# Nanobody changes against a Novosphingobium STAS domain protein

The target is a STAS domain-containing protein from Novosphingobium, and the sequence here may be just one domain of it. The site lies near its N-terminus, where a short strand and a loop lead into a helical stretch with several acidic side chains.

Target sequence: MTIPIGTIANLSTAPDIREAILDELKIHSSIEIDCSSVVEADLTFLQILAAARKFAQRESKSISIVPAADPAVAGLIERAGLAGPISAICENLCATGATEQ

Starting nanobody (VHH): QVQLQESGGGLVQAGGSLRLSCAASRSVSRIYTANWYRQPPGMQRELVATIVLYVNIDYADSVKGRFTISRDRARNTVYLQMNSLKPEDTGVYYCNALLREPDRPEPEDYWGQGTQVTVSS

Modelled complex:
Amino acid sequence: MTIPIGTIANLSTAPDIREAILDELKIHSSIEIDCSSVVEADLTFLQILAAARKFAQRESKSISIVPAADPAVAGLIERAGLAGPISAICENLCATGATEQ
Amino acid sequence: QVQLQESGGGLVQAGGSLRLSCAASRSVSRIYTANWYRQPPGMQRELVATIVLYVNIDYADSVKGRFTISRDRARNTVYLQMNSLKPEDTGVYYCNALLREPDRPEPEDYWGQGTQVTVSS
């Protein structure tokens, strides 16, 4: 199952995106999130992706992502799955004194 | 099997307004993408408006500021509000949706049969 995200993945779109992901994970053991059209993503969307991946792992399910066309957006979204919520990464960097990076 | 049905088309004078509706014939569990297309006389069908889930909206440049696509969460109905209509907006308007029926494992694309919109000068 492939879930389309559209162009904007932020606070205003987040509730609908979360609901769609969770609904499909109830039905399927493997889903694909289509971020190919995303041009704007914020911390809220990244937190939803991280939470969804953790939920899928607990349920022995998988999530894959079709990357955004913009490499910067694609890289940001990919990192959300590798290191957890982006806010946690930012806090860790701030806590270690790497804030100037 | 789900069928999409457009309504609200008709004859209107330039500068007028119409509101198109697209309703599913049965309950659906989710509409992922909904589109309005139009086919002007003697021309190819062209995309007019897209809504992804409930909030991600795009329009063809020719209708921006005049047309508004929307959805009703409770009724699984898609609307196209058309204001400041022009003769070049004349054509058959089709709704299209990627949607899931409750008893199907995958969503599928469905098309309506179309509704005629005629804008007189």
């Amino acid at each position: 199952m492939t879930i389309p995200i559209g162009t904007i993945a932020n606070l205003s779109t987040a509730p609908d995106i979360r609901e769609a992901i969770l609904d499909e994970l109830k039905i399927h053991s493997s889903i694909e999130i289509d971020c190919s059209s995303v041009v704007e993503a914020d911390l809220t969307f990244l937190q939803i992706l991280a939470a969804a991946r953790k939920f899928a792992q607990r349920e022995s399910k998988s999530i894959s992502i079709v990357p955004a066309a913009d490499p910067a957006v694609a890289g940001l979204i990919e990192r959300a799955g590798l290191a957890g919520p982006i806010s946690a990464i930012c806090e860790n960097l701030c806590a270690t004194g790497a804030t100037e990076q | 099997q789900v069928q999409l049905q457009e309504s609200g088309g008709g004859l209107v004078q330039a500068g007028g307004s119409l509101r198109l509706s697209c309703a599913a014939s049965r309950s659906v569990s989710r509409i992922y993408t909904a589109n309005w297309y139009r086919q002007p006389p003697g021309m190819q069908r062209e995309l007019v408006a897209t809504i992804v889930l409930y909030v991600n909206i795009d329009y063809a440049d020719s209708v921006k500021g005049r047309f508004t696509i929307s959805r009703d969460r409770a009724r699984n109905t898609v609307y196209l509000q058309m204001n400041s209509l022009k003769p070049e907006d004349t054509g058959v308007y089709y709704c299209n949706a990627l949607l899931r029926e409750p008893d199907r494992p995958e969503p599928e694309d469905y098309w309506g049969q179309g509704t005629q919109v005629t804008v007189s000068s």

Numbering is sequential along each chain, with no antibody scheme applied. All structures and outcomes here are model predictions, untested at the bench. Each mutant is built on the best design so far, the incumbent, and compared with it. Target residues are labelled as such, and all others belong to the nanobody.

## Y32→G/Y54→R

This mutant is predicted to bind worse than the start. In CDR1, Y32 rests against target M1, P4 and E24 and hydrogen-bonds to that glutamate, while Y54 in CDR2 leans on target D16. The mutant has no reliable pose, but losing the whole side chain at 32 is a plausible cost.

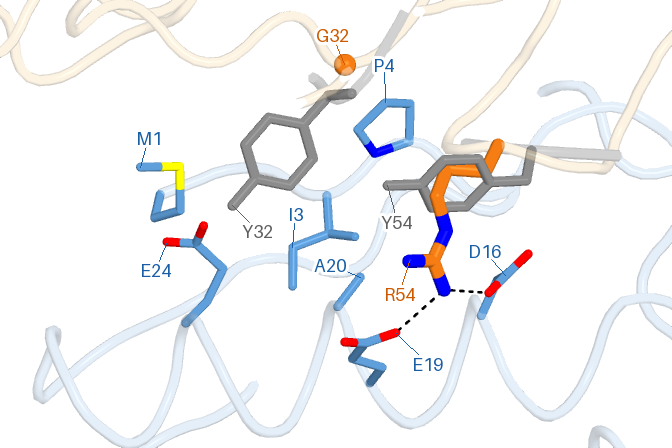
Y32→G/Y54→R near target M1, P4, D16 and E24, with old side chains gray, new ones orange and target residues blue. These views use one predicted model apiece and draw its polar contacts as dashes; the text counts only contacts that most of the models share.

## L53→I/V55→E

These CDR2 changes are expected to hurt. L53 sits against target D16 and I17, and V55 against target T13. The model cannot place the mutant with confidence. Isoleucine branches closer to the backbone, and glutamate could bring negative charge near target D16, so either might be responsible.

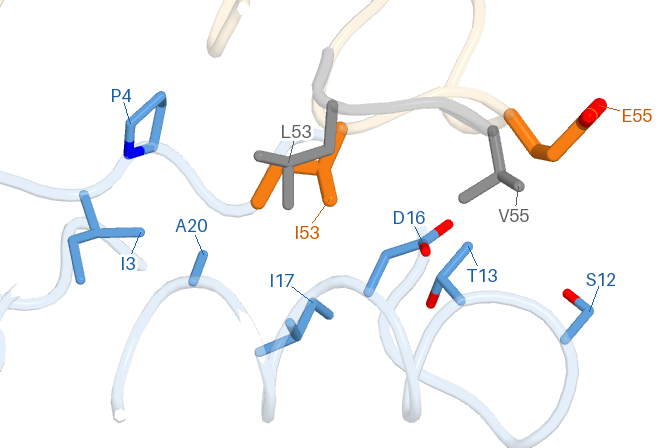
L53→I/V55→E beside target T13, D16 and I17.

## R30→L/P105→F

Predicted binding is worse with this pair. R30 in CDR1 forms salt bridges with target E19 and D23, which leucine cannot do. P105 in CDR3 hydrogen-bonds through its backbone to target H28. With no dependable pose, the phenylalanine's effect is unknown.

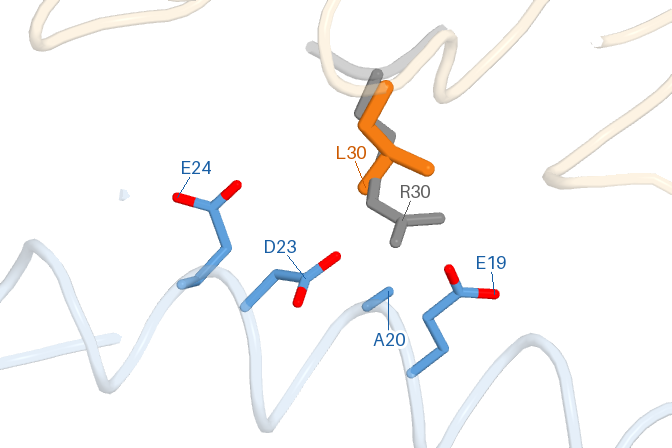
R30→L with target E19, A20 and D23.

## R30→Q/P107→D

This combination is expected to hurt, and its placement is uncertain. Glutamine is polar but lacks the charge that R30 offers target E19 and D23. Aspartate, meanwhile, puts a charge where P107 in CDR3 touches the nonpolar target M1.

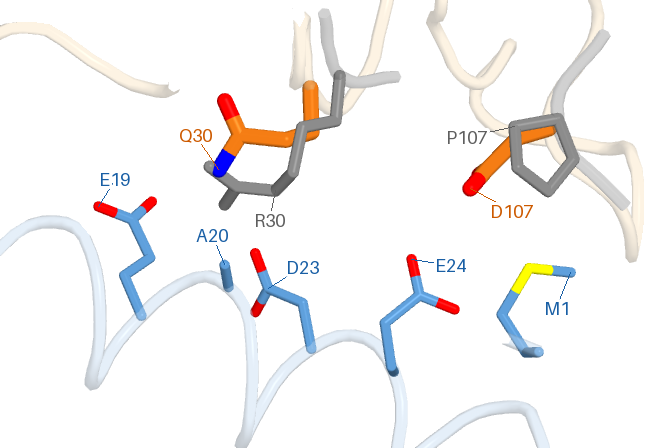
R30→Q/P107→D near target M1, E19 and D23.

## L53→I/V55→L

The mutant is predicted to bind worse, so the start remains the incumbent. No clear pose emerges, even though both side chains facing target T13, D16 and I17 stay hydrophobic. Shape may matter here, and L53→I, shared with the V55→E mutant, is a suspect but is not isolated.

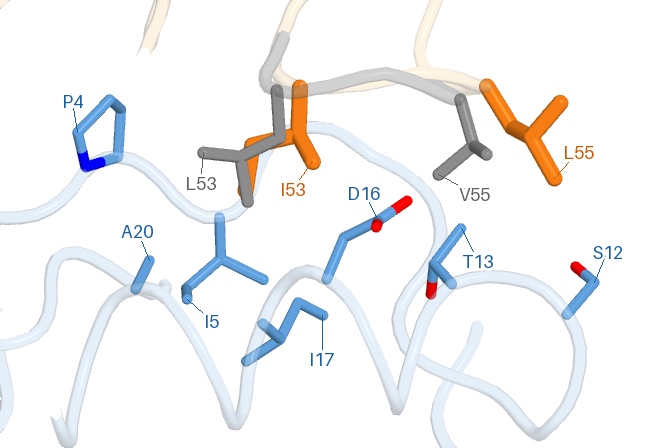
L53→I/V55→L beside target T13, D16 and I17.

## Y54→N/V55→R

This pair is predicted to bind better and becomes the incumbent. Where Y54 only rested on target D16, N54 keeps that contact and adds a hydrogen bond. R55 trades valine's contact with target T13 for a salt bridge to the same aspartate. A donor and a positive charge suit a carboxylate, which likely explains the gain, though their shares cannot be separated.

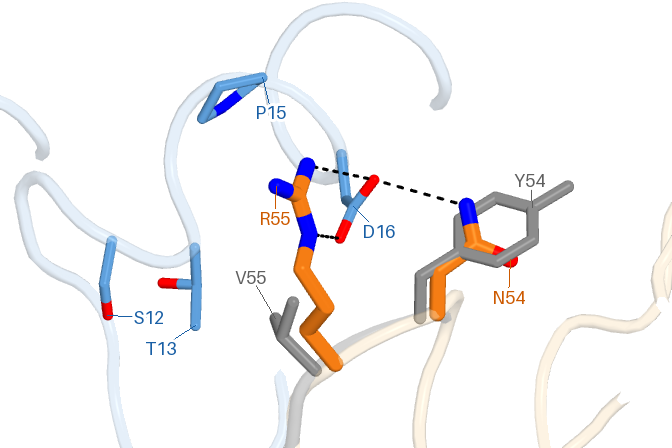
Y54→N/V55→R around target T13 and D16.

## V52→S/L53→I/N54→Y

These changes are expected to hurt badly. V52 lies against target P4, I5 and G6, and serine offers less nonpolar surface. L53, now also touching target A20, changes shape, and the asparagine that bonds to target D16 is gone. The mutant has no trustworthy pose to show which matters most.

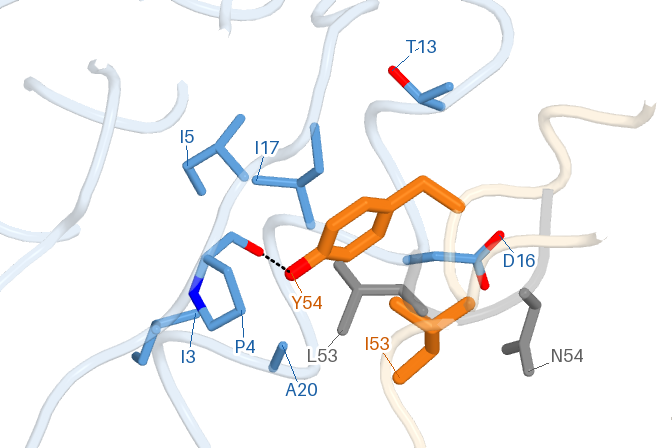
N54→Y and L53→I near target D16, I17 and A20.

## T33→I/D58→N

This mutant is predicted to bind better, and both changes carry forward. In CDR1, T33 only grazes target P4, whereas I33 settles against it, a natural match for proline's nonpolar ring. In CDR2, N58 touches and hydrogen-bonds to target T7 just as D58 does. Better packing could explain the gain, as could shedding a negative charge near an acidic site.

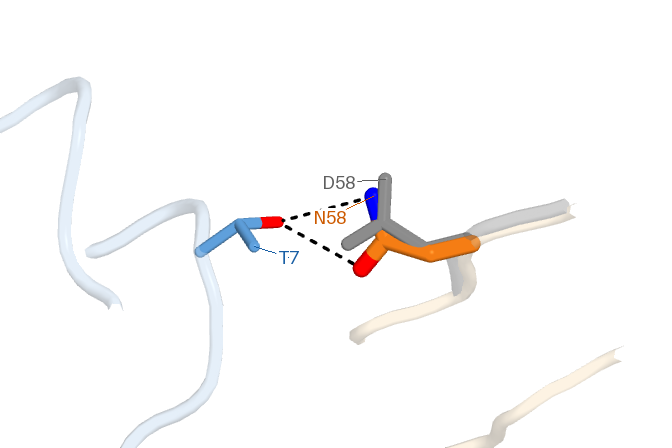
D58→N next to target T7.

## N54→Y/R55→V/N58→D

Restoring these three starting residues is expected to hurt a great deal. Y54 touches target D16 without a hydrogen bond, V55 returns to target T13 and gives up the salt bridge, and D58 makes no lasting contact. L53 also loses target A20, and N56 in CDR2 loses its bond to the backbone of target T7. I33 is still present, so it evidently cannot make up for the loss of this polar network.

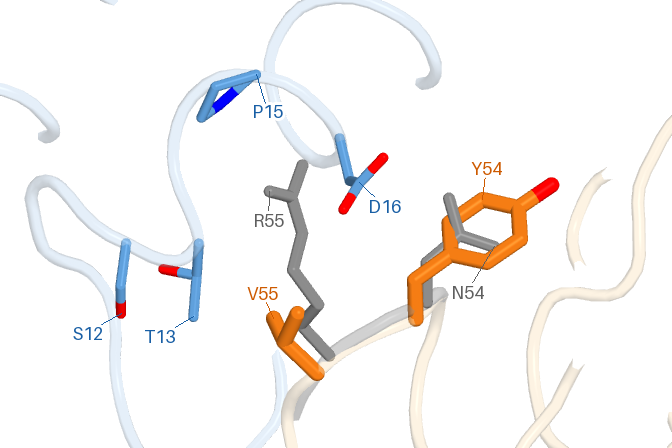
R55→V and N54→Y around target T13 and D16.

## Y32→N/E106→D

Predicted binding is much worse, and the model finds no convincing pose. Asparagine can hydrogen-bond, but is probably too short to cover target M1 and P4 while reaching target E24 as Y32 does. E106 in CDR3 only brushes target M1 and H28, making position 32 the likelier cause.

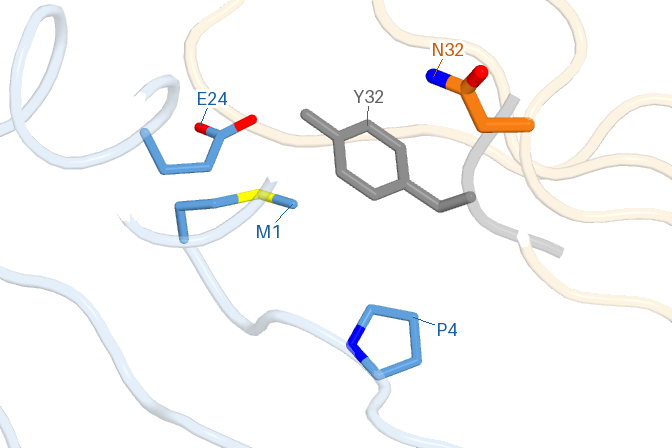
Y32→N laid onto the earlier design's pose, with target M1, P4 and E24.

## R55→Y/N56→D/E106→D

This mutant is predicted to bind far worse and cannot be placed reliably. Tyrosine removes the charge paired with target D16. N56 hydrogen-bonds to the backbone of target I5, T7 and I8, and aspartate cannot replace its amide as a donor. Any effect of shortening E106 is hidden among these changes.

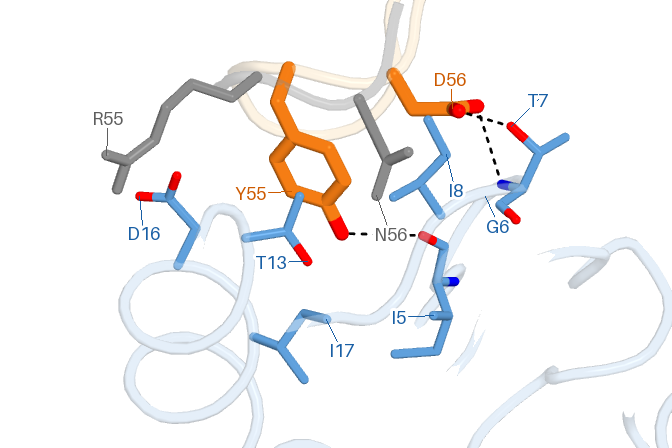
N56→D and R55→Y near target I5, T7, I8 and D16.

## S29→A/L99→I/P105→L

Together these are expected to help, and the mutant takes over as incumbent. L105 retains the backbone hydrogen bond to target H28 and adds packing against that residue. R100 in CDR3 gains close contact with target E24, its salt-bridge partner, while L53 loses target A20. Positions 29 (CDR1) and 99 (CDR3) have no persistent target contact before or after. Leucine 105 is the most visible explanation, but the other two could influence loop shape.

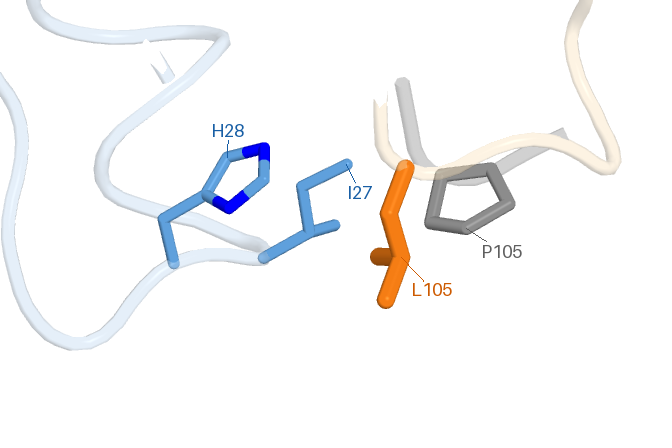
P105→L beside target I27 and H28.

## Y32→I/I33→W/R100→K

The expected result is much weaker binding, with no settled pose. Isoleucine cannot make the Y32 hydrogen bond to target E24, and tryptophan may be too bulky where I33 meets target P4. Lysine keeps the charge of R100 but has different reach and bonding geometry for engaging target E24.

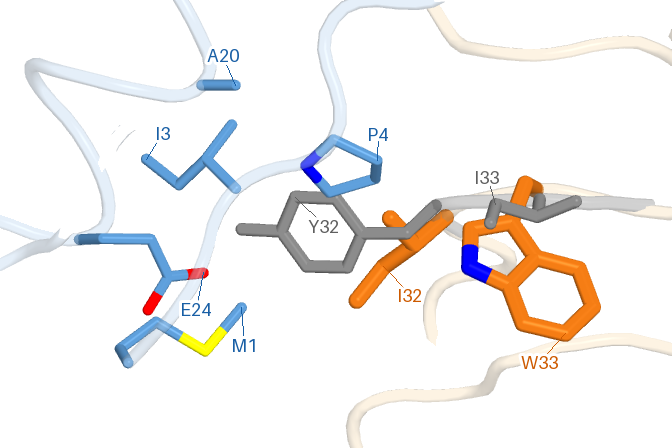
Y32→I and I33→W laid onto the earlier design's pose, near target M1, P4 and E24.

## N54→K/R55→F

This pair is predicted to bind worse. K54 still touches target D16, with a backbone hydrogen bond, and forms a new salt bridge to target E19. However, framework R73 loses its own bridge to that glutamate, and F55 merely rests on target D16. The lysine seems to take over an existing partner while the charge pair at 55 goes unreplaced.

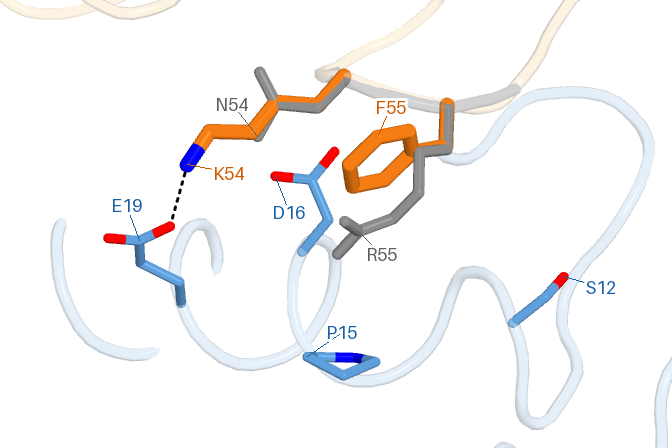
N54→K/R55→F around target D16 and E19.

## I33→F/L53→I/L105→M

Though all stay hydrophobic, these changes are expected to hurt considerably. They alter the shapes presented to target P4 (from 33), target D16 and I17 (from 53) and target H28 (from 105). A poorer fit is plausible, but without a reliable pose it cannot be located.

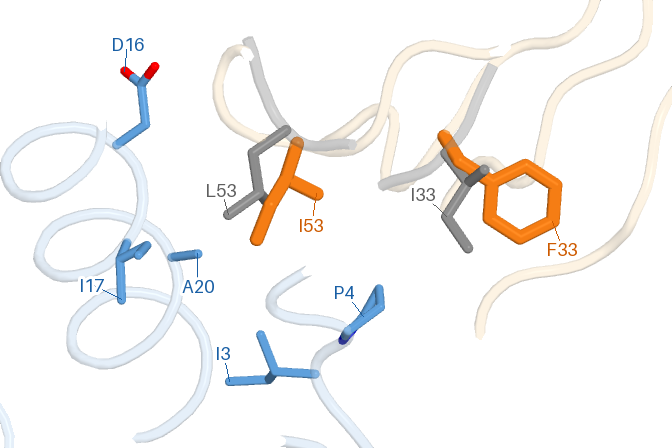
L53→I and I33→F near target P4, D16 and I17.

## Y32→E/L53→K/P107→V

This mutant is predicted to bind far worse, so the incumbent stands. Its pose is unresolved. Glutamate would bring like charge toward target E24, and lysine puts a charge where L53 meets the hydrophobic target I17. Valine also replaces the rigid proline touching target M1.

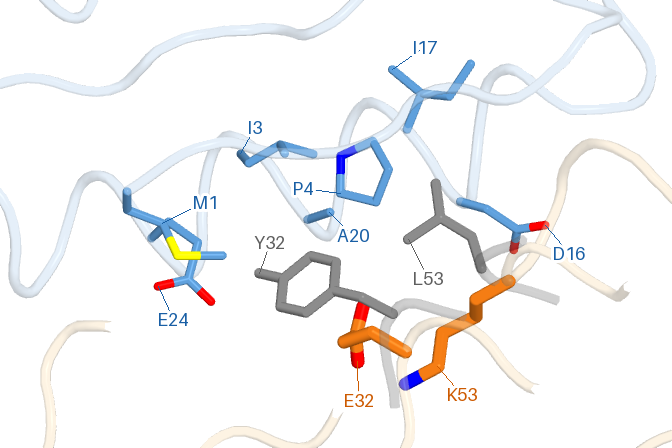
Y32→E and L53→K laid onto the earlier design's pose, near target P4, I17 and E24.

## The resulting design

The best design carries S29→A/T33→I/Y54→N/V55→R/D58→N/L99→I/P105→L. It is predicted to bind far better than the start, with moderate confidence in the modelled interface.

Final nanobody: QVQLQESGGGLVQAGGSLRLSCAASRSVARIYIANWYRQPPGMQRELVATIVLNRNINYADSVKGRFTISRDRARNTVYLQMNSLKPEDTGVYYCNALIREPDRLEPEDYWGQGTQVTVSS

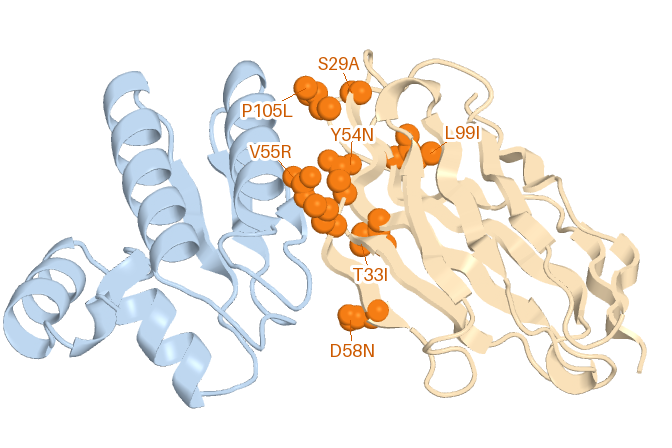
The final complex, with the target pale blue, the nanobody pale orange and side chains that differ from the start as orange spheres.

## What this target wants

The predictions favor positive charges and hydrogen-bond donors facing the acidic helical stretch. N54 and R55 engage target D16, R30 pairs with target E19 and D23, R73 shares target E19, and R100 and Y32 meet target E24. Along the target's loop, neutral amides are favored: N56 for the backbone of target I5, T7 and I8, and N58 for target T7.

The remaining contacts favor well-fitted nonpolar surfaces. These are the Y32 ring over target M1 and P4, I33 and V52 on target P4, L53 on target I17, L105 on target H28 and P107 on target M1.

The predictions argue against replacing Y32 or L53, removing the charge at 30 or 55, putting large aromatics at 33, and introducing acidic side chains at the interface. Every mutant combines changes, so these preferences are inferences about individual positions, best supported where several mutants agree.